A tryptophan on a β-strand was the most distinctive residue of the site on the target, a Nif11 domain/cupin protein from Prosthecochloris. It lay among largely nonpolar strand residues, beside a loop rich in glycine and alanine. The binder was a 72-residue minibinder that met this surface with two helices. All structures and binding outcomes described here came from computational prediction, and none was measured experimentally.

Target sequence: MANVPTEEVAEVLGASVGAAGVRIERIVSPLGHSSPDEGWYDQDEAEWVTVLQGSAGLVYDDGREVVLKEGEYVTIRPHERHRVAWTDKERVTVWLAVFWREGVTGCG

Starting binder sequence: SNEEEIEKIKKRLEKFEEGQETVFEILDEGEEAEEEEEENEQELKEAKEIVEEIFEAYIKELKEELEELEES

Backbone model:
Amino acid sequence: MANVPTEEVAEVLGASVGAAGVRIERIVSPLGHSSPDEGWYDQDEAEWVTVLQGSAGLVYDDGREVVLKEGEYVTIRPHERHRVAWTDKERVTVWLAVFWREGVTGCG
Amino acid sequence: SNEEEIEKIKKRLEKFEEGQETVFEILDEGEEAEEEEEENEQELKEAKEIVEEIFEAYIKELKEELEELEES
């Protein structure tokens, strides 16, 4: 008997190993998913993420919430702490995320 | 109504198209940053193709749904 997925599943669709460090992931959240209460995503990479199917709410550590419907996106800056507050309860939420390393050339 | 549904699909299509444009700006900058390393540049070109195919699939489905509603 196949298990029903109860966790997010991420698949790397492509990645570059150079200075840009681009990584592309397709992410599937189960119905009504939320990040663990204890965890914030806090990452070195900048991230652009869109919802391809479903919907979701992201929250930042300052309490700001961003709602993403199908086709909507957000760009998350390096070390901008965030988590998934909720995902759609009627449709599995499918995300496309692109991560990259912002260049150190802007450093001054 | 069909009119309300058509407007919802048009807005969703607009969002997908804006998103595609935005992410391609990011990927184009990445490709430009890697242009002196052919292997890295090629990996980004392949990544861009994957992203394009994903967007094309979702956009195509929305366009087909829109066409069907507008013909009714």

Each design placed one or more replacements in the binder and was compared with the incumbent, the best design up to that point.

For the K15Y, Y58M variant, predicted affinity fell sharply relative to the starting binder, which remained the incumbent. In helix 1, Y15 kept the lysine's contacts with target G71 and E72 and added Y73. In helix 2, M58 lay against target L52, as the tyrosine had. Binder I26 lost contact with target W48, but the contacts did little to explain so large a fall, and neither replacement could be singled out.

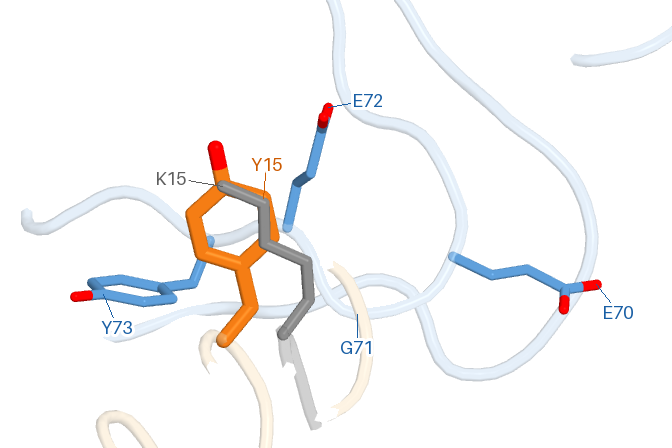
K15Y beside target E70, G71, E72 and Y73, with the old side chain in gray, the new one in orange and target residues in blue. These views use one predicted model apiece and draw its polar contacts as dashes; some don't hold up in repeat predictions, and the text doesn't count them.

The binder was next changed by G30L, and what followed was an enhancement of predicted binding. This helix 1 glycine had only grazed target A20, whereas leucine packed against both A20 and W100. A nonpolar side chain probably filled space left vacant beside the indole ring, and leucine also suits a helix better than glycine does. The design became the incumbent.

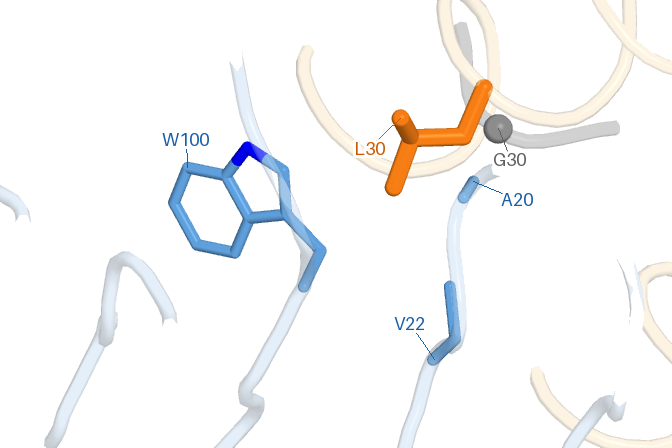
G30L with target A20, V22 and W100.

The modeled complex suggested that F16E with E34F greatly loosened binding, and the pair was dropped. In helix 1, F16 had covered target L52, E70 and G71, while the glutamate scarcely reached L52 and G71. F34 rested on target A19 and A20 but could not make the glutamate's hydrogen bonds to their backbone. Either a charge beside a nonpolar patch or the loss of those bonds could have been costly.

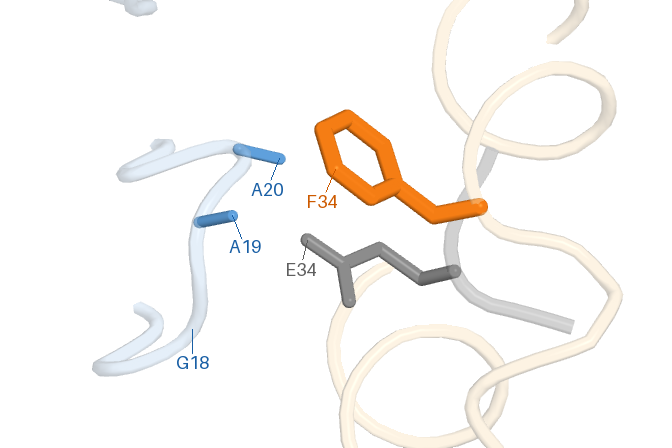
E34F with target G18, A19 and A20.

When V23A and I26V were introduced together, predicted binding was weakened, and the incumbent stood. Both replacements shortened nonpolar side chains in helix 1. A23 kept target W48 but lost V98, and V26 kept target W100 but lost W48. Thinner packing around the tryptophans was a plausible cause.

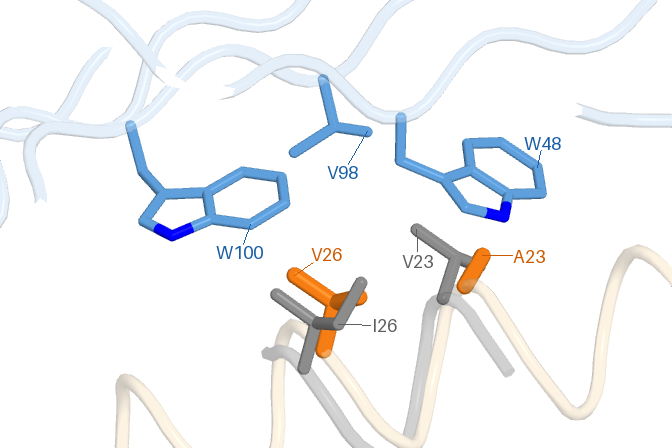
V23A and I26V with target W48, V98 and W100.

For the K15N variant, computed affinity stayed about level. Asparagine preserved the lysine's packing on target G71 and E72 and added a hydrogen bond to the backbone of E70. An exposed hydrogen bond competes with water, which may be why it brought no clear gain. The incumbent was unchanged.

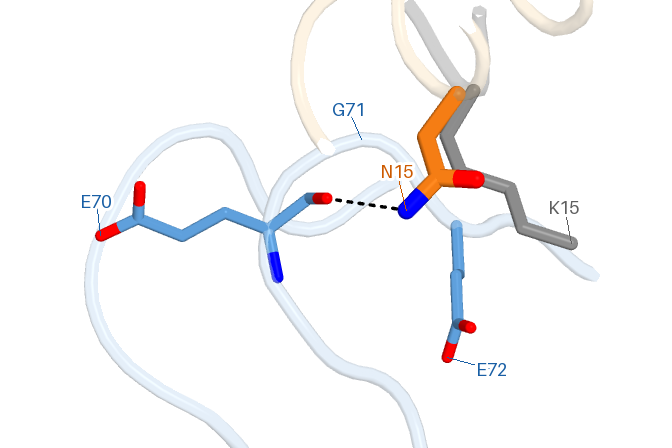
K15N with target E70, G71 and E72.

The binder was then changed by K15N together with F55L, and predicted binding was enhanced. N15 again bonded to the backbone of target E70. In helix 2, F55 had touched target W48 and L96, whereas leucine touched only L96. Elsewhere, binder L27 gained contact with target V22, and binder T22 moved its hydrogen bond from target W48 to Y73. Since K15N alone had been neutral, the gain pointed to F55L or to the combination, perhaps because the smaller side chain let the helices settle better. Both were carried forward.

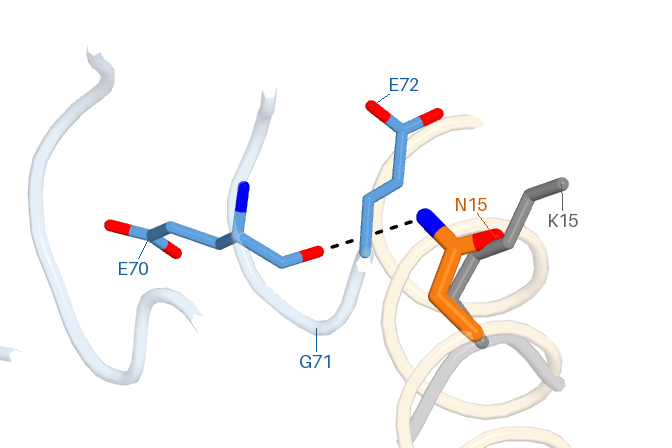
K15N, in the design that also carried F55L, with target E70, G71 and E72.

Modeling suggested that T22S, E43S and L44I together tightened binding, and this design became the incumbent. In helix 1, S22 still packed on target Y73 but hydrogen-bonded to W48 instead. In helix 2, S43 stayed against target S16 and exchanged the glutamate's bond to that residue for one to the backbone of V17. I44 made only glancing contacts where leucine had packed on target V22. Binder E39 and N40 both gained contact with target V17, suggesting a closer fit to the loop, although no single replacement could be credited.

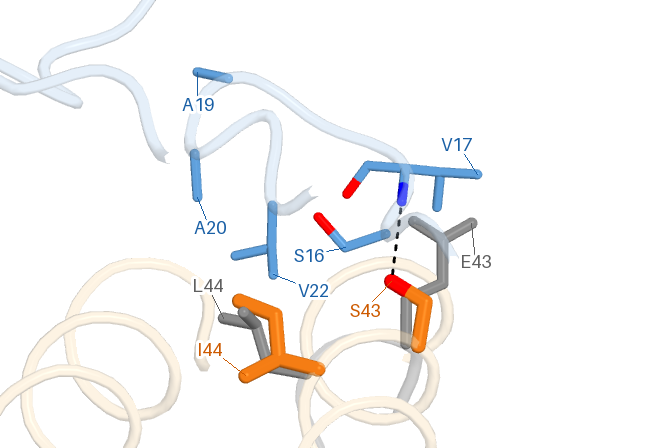
E43S and L44I with target S16, V17, A19, A20 and V22.

When F16Y, E34Y and L55M were introduced, modeled binding was weakened, and none was kept. Y16 gained a hydrogen bond to the backbone of target L52 but no longer packed on E70. Y34 kept the backbone bond to target A20 and lost that to A19, while M55 reached target W48 as well as L96. Binder L27, L30 and N40 each lost a contact with the target loop, so the bulkier side chains may have disturbed the fit.

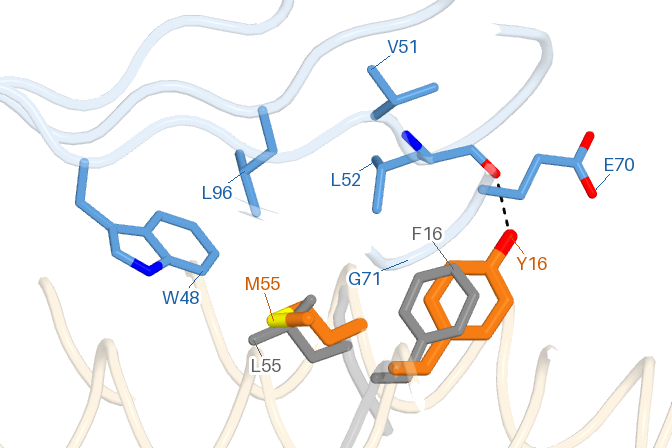
F16Y and L55M with target W48, V51, L52, E70, G71 and L96.

For the G19D variant, predicted affinity held level, and the incumbent stayed. The helix 1 glycine had only brushed target W48 and Y73. Aspartate packed on W48, T50 and G71 and hydrogen-bonded to T50, while binder N15 lost contact with target E72. The cost of partly burying a carboxylate may have offset the new interactions.

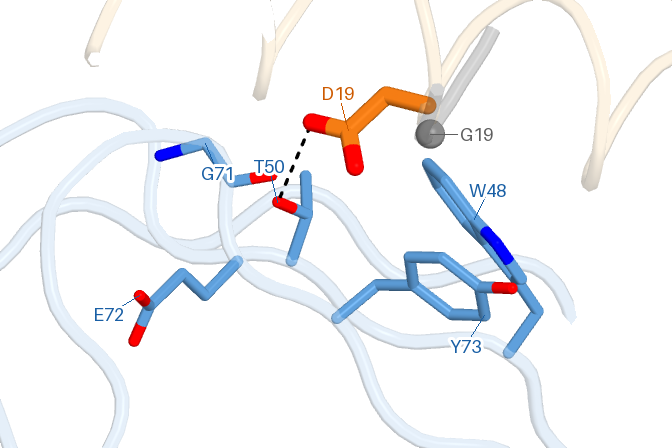
G19D with target W48, T50, G71, E72 and Y73.

The reversion I44L had no net effect on computed binding and was not adopted. Leucine packed on target S16 and V22, which isoleucine had only skimmed, and binder E39 lost contact with target V17. The result suggested that the earlier gain from the triple replacement owed more to one or both serines than to I44.

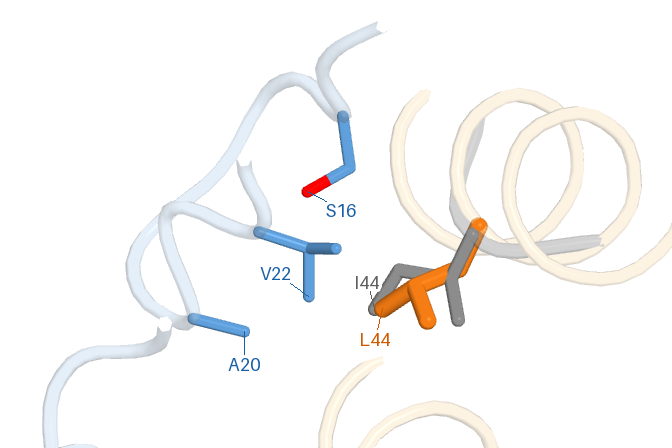
I44L with target S16, A20 and V22.

The modeled complex suggested that R12Y did not appreciably change binding, so arginine was retained. In helix 1, R12 had formed a salt bridge with target E70, and tyrosine packed against the same residue instead. The charge pair appeared dispensable, as is common for salt bridges exposed to solvent.

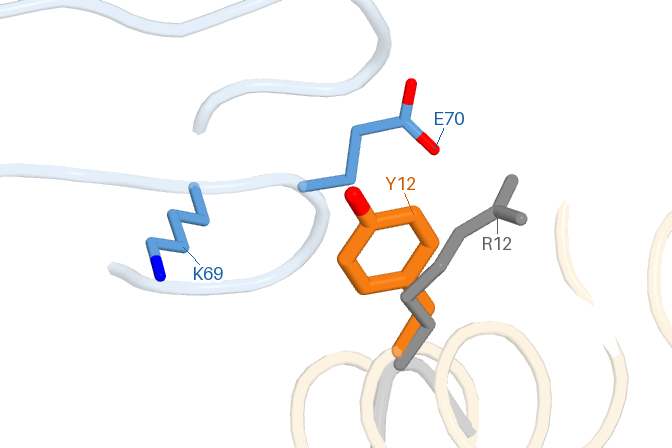
R12Y with target K69 and E70.

When E34R and N40D were introduced, predicted binding was left essentially unchanged, as was the incumbent. R34 gave up the glutamate's bonds to the backbone of target A19 and A20 and lay against V104. In helix 2, D40 lost the asparagine's contact with target V17 but bonded to the backbone of G18 and A19. One carboxylate may have stood in for the other at the loop's amide groups.

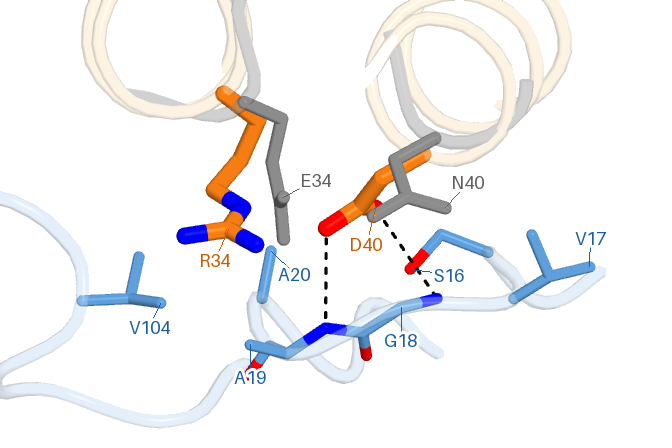
E34R and N40D with target S16, V17, G18, A19, A20 and V104.

For the L27Y, L30K, A33V variant, predicted affinity fell, and these helix 1 replacements were discarded. Y27 added target V98 to the leucine's contact with V22, and V33 reached target A20. K30 lost A20, packed on target V22 and W100, and bonded to the backbone of R101. Polar groups on a nonpolar surface may have cost more than the added contacts returned, although the individual effects were not separated.

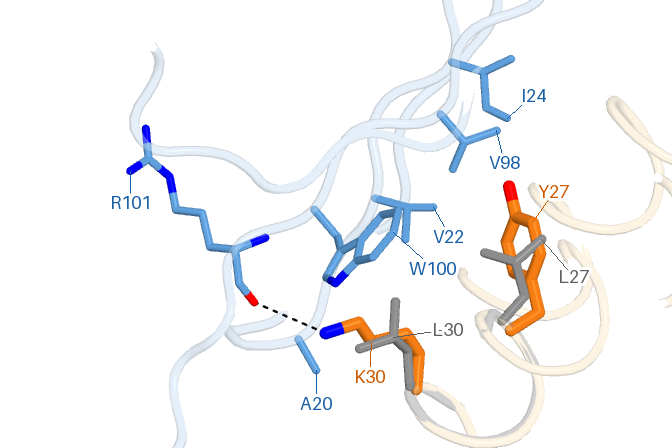
L27Y and L30K with target A20, V22, I24, V98, W100 and R101.

The binder was changed by L27F and I50L, with no net effect on modeled binding. F27 touched target V98 as well as V22, and L50 in helix 2 kept the isoleucine's contacts with target L13 and I24. Binder L30 and I54 lost contact with target A20 and L52, respectively. These nonpolar exchanges seemed to redistribute packing without improving it, and the incumbent stood.

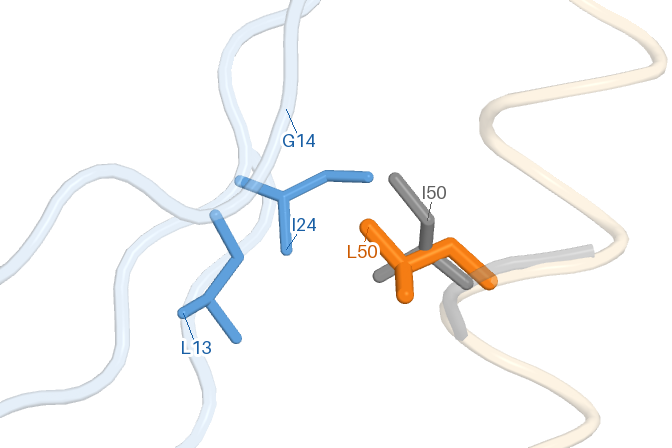
I50L with target L13, G14 and I24.

Modeling suggested that V23A alone did not alter binding appreciably, and it was not carried forward. Alanine again kept target W48 and lost V98, while binder A47 took over from I50 against target I24. This cast suspicion on I26V, or on the double truncation, for the earlier loss, though the incumbent had changed in between.

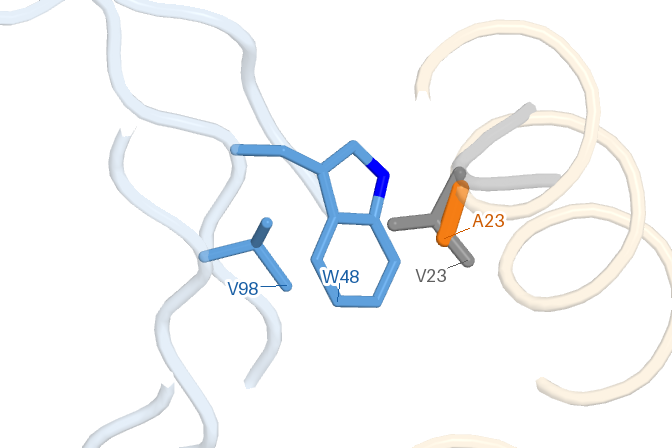
V23A with target W48 and V98.

When S43P was introduced, predicted binding was weakened, so serine stayed. Proline still packed on target S16 but lacked the hydrogen bond to the backbone of V17, and binder E39 and N40 both lost contact with that valine. The missing bond and proline's tendency to distort a helix were both plausible causes.

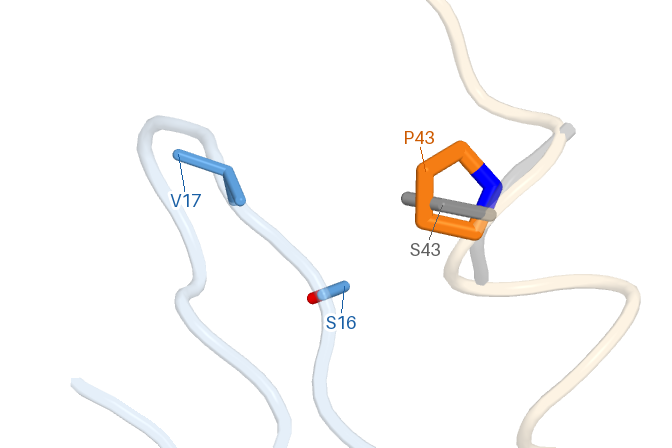
S43P with target S16 and V17.

For the L27F, A47V variant, computed affinity remained level, and the incumbent was kept. F27 again added target V98 to V22. In helix 2, A47 had made only slight contact with target V22 and I24, whereas valine packed on target A15, S16 and I24. Binder L30 and E39 lost their contacts with target A20 and V17, which may have canceled any benefit.

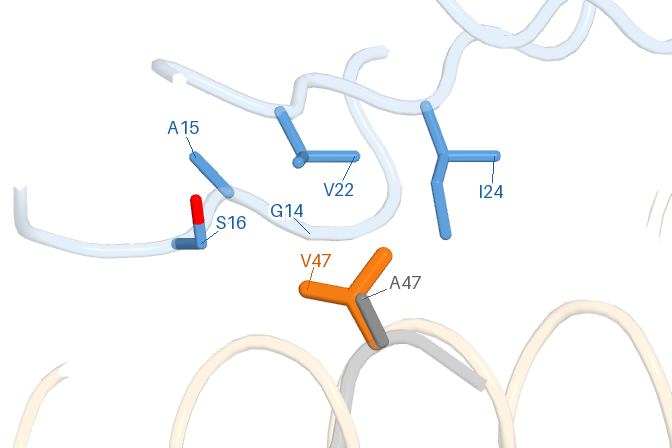
A47V with target G14, A15, S16, V22 and I24.

The binder was changed by V23A, E34S and N40A, and no net effect on predicted binding followed, so none was adopted. A23 lost target V98 as before, S34 only brushed target A20, and A40 kept target V17 but lost G18. The backbone bonds of binder E34 thus appeared dispensable even without a substitute carboxylate. The earlier losses involving position 34 more likely reflected its aromatic replacements or the edits that accompanied them.

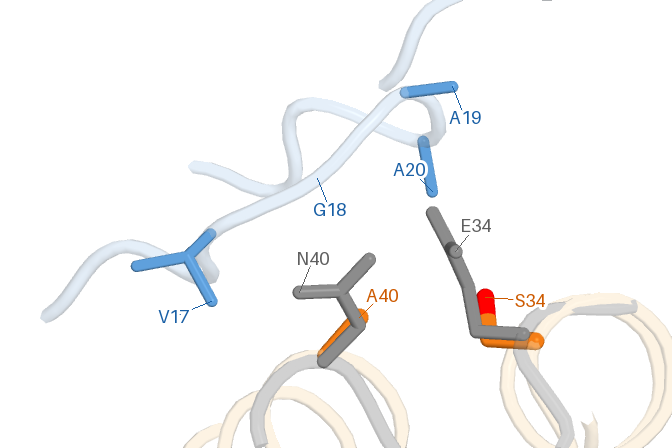
E34S and N40A with target V17, G18, A19 and A20.

The best design overall carried K15N, T22S, G30L, E43S, L44I and F55L. It was predicted to bind far better than the starting binder, and its interface was modeled with confidence.

Final binder sequence: SNEEEIEKIKKRLENFEEGQESVFEILDELEEAEEEEEENEQSIKEAKEIVEEILEAYIKELKEELEELEES

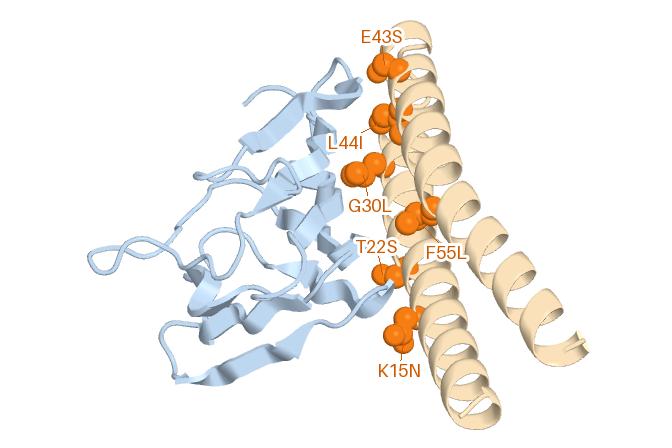
The whole final complex, with the target in pale blue, the binder in pale orange and side chains that differ from the start as orange spheres.

The predictions favored a binder that covered the target's strands with nonpolar side chains, mostly of moderate size. Leucine at binder position 30, against target A20 and W100, gave the clearest single gain. The preferred design also placed I26 against the target's W48 and W100, L55 against L96, and F16, I54 and Y58 around L52, with I50 and V51 on target I24. Small polar residues appeared to suit the margins, with binder S22 bonding to target W48 and binder S43 to the backbone of target V17. Binder positions 12, 19, 23, 40, 44, 47 and 50 tolerated the replacements described, as position 27 tolerated phenylalanine, and added contacts did not by themselves raise predicted affinity.

The predictions argued most directly against proline at binder position 43. Less certainly, because these edits came in groups, they disfavored glutamate or tyrosine at 16, aromatic rings at 34, a shorter side chain at 26, tyrosine at 27 with lysine at 30, and tyrosine at 15 with methionine at 58.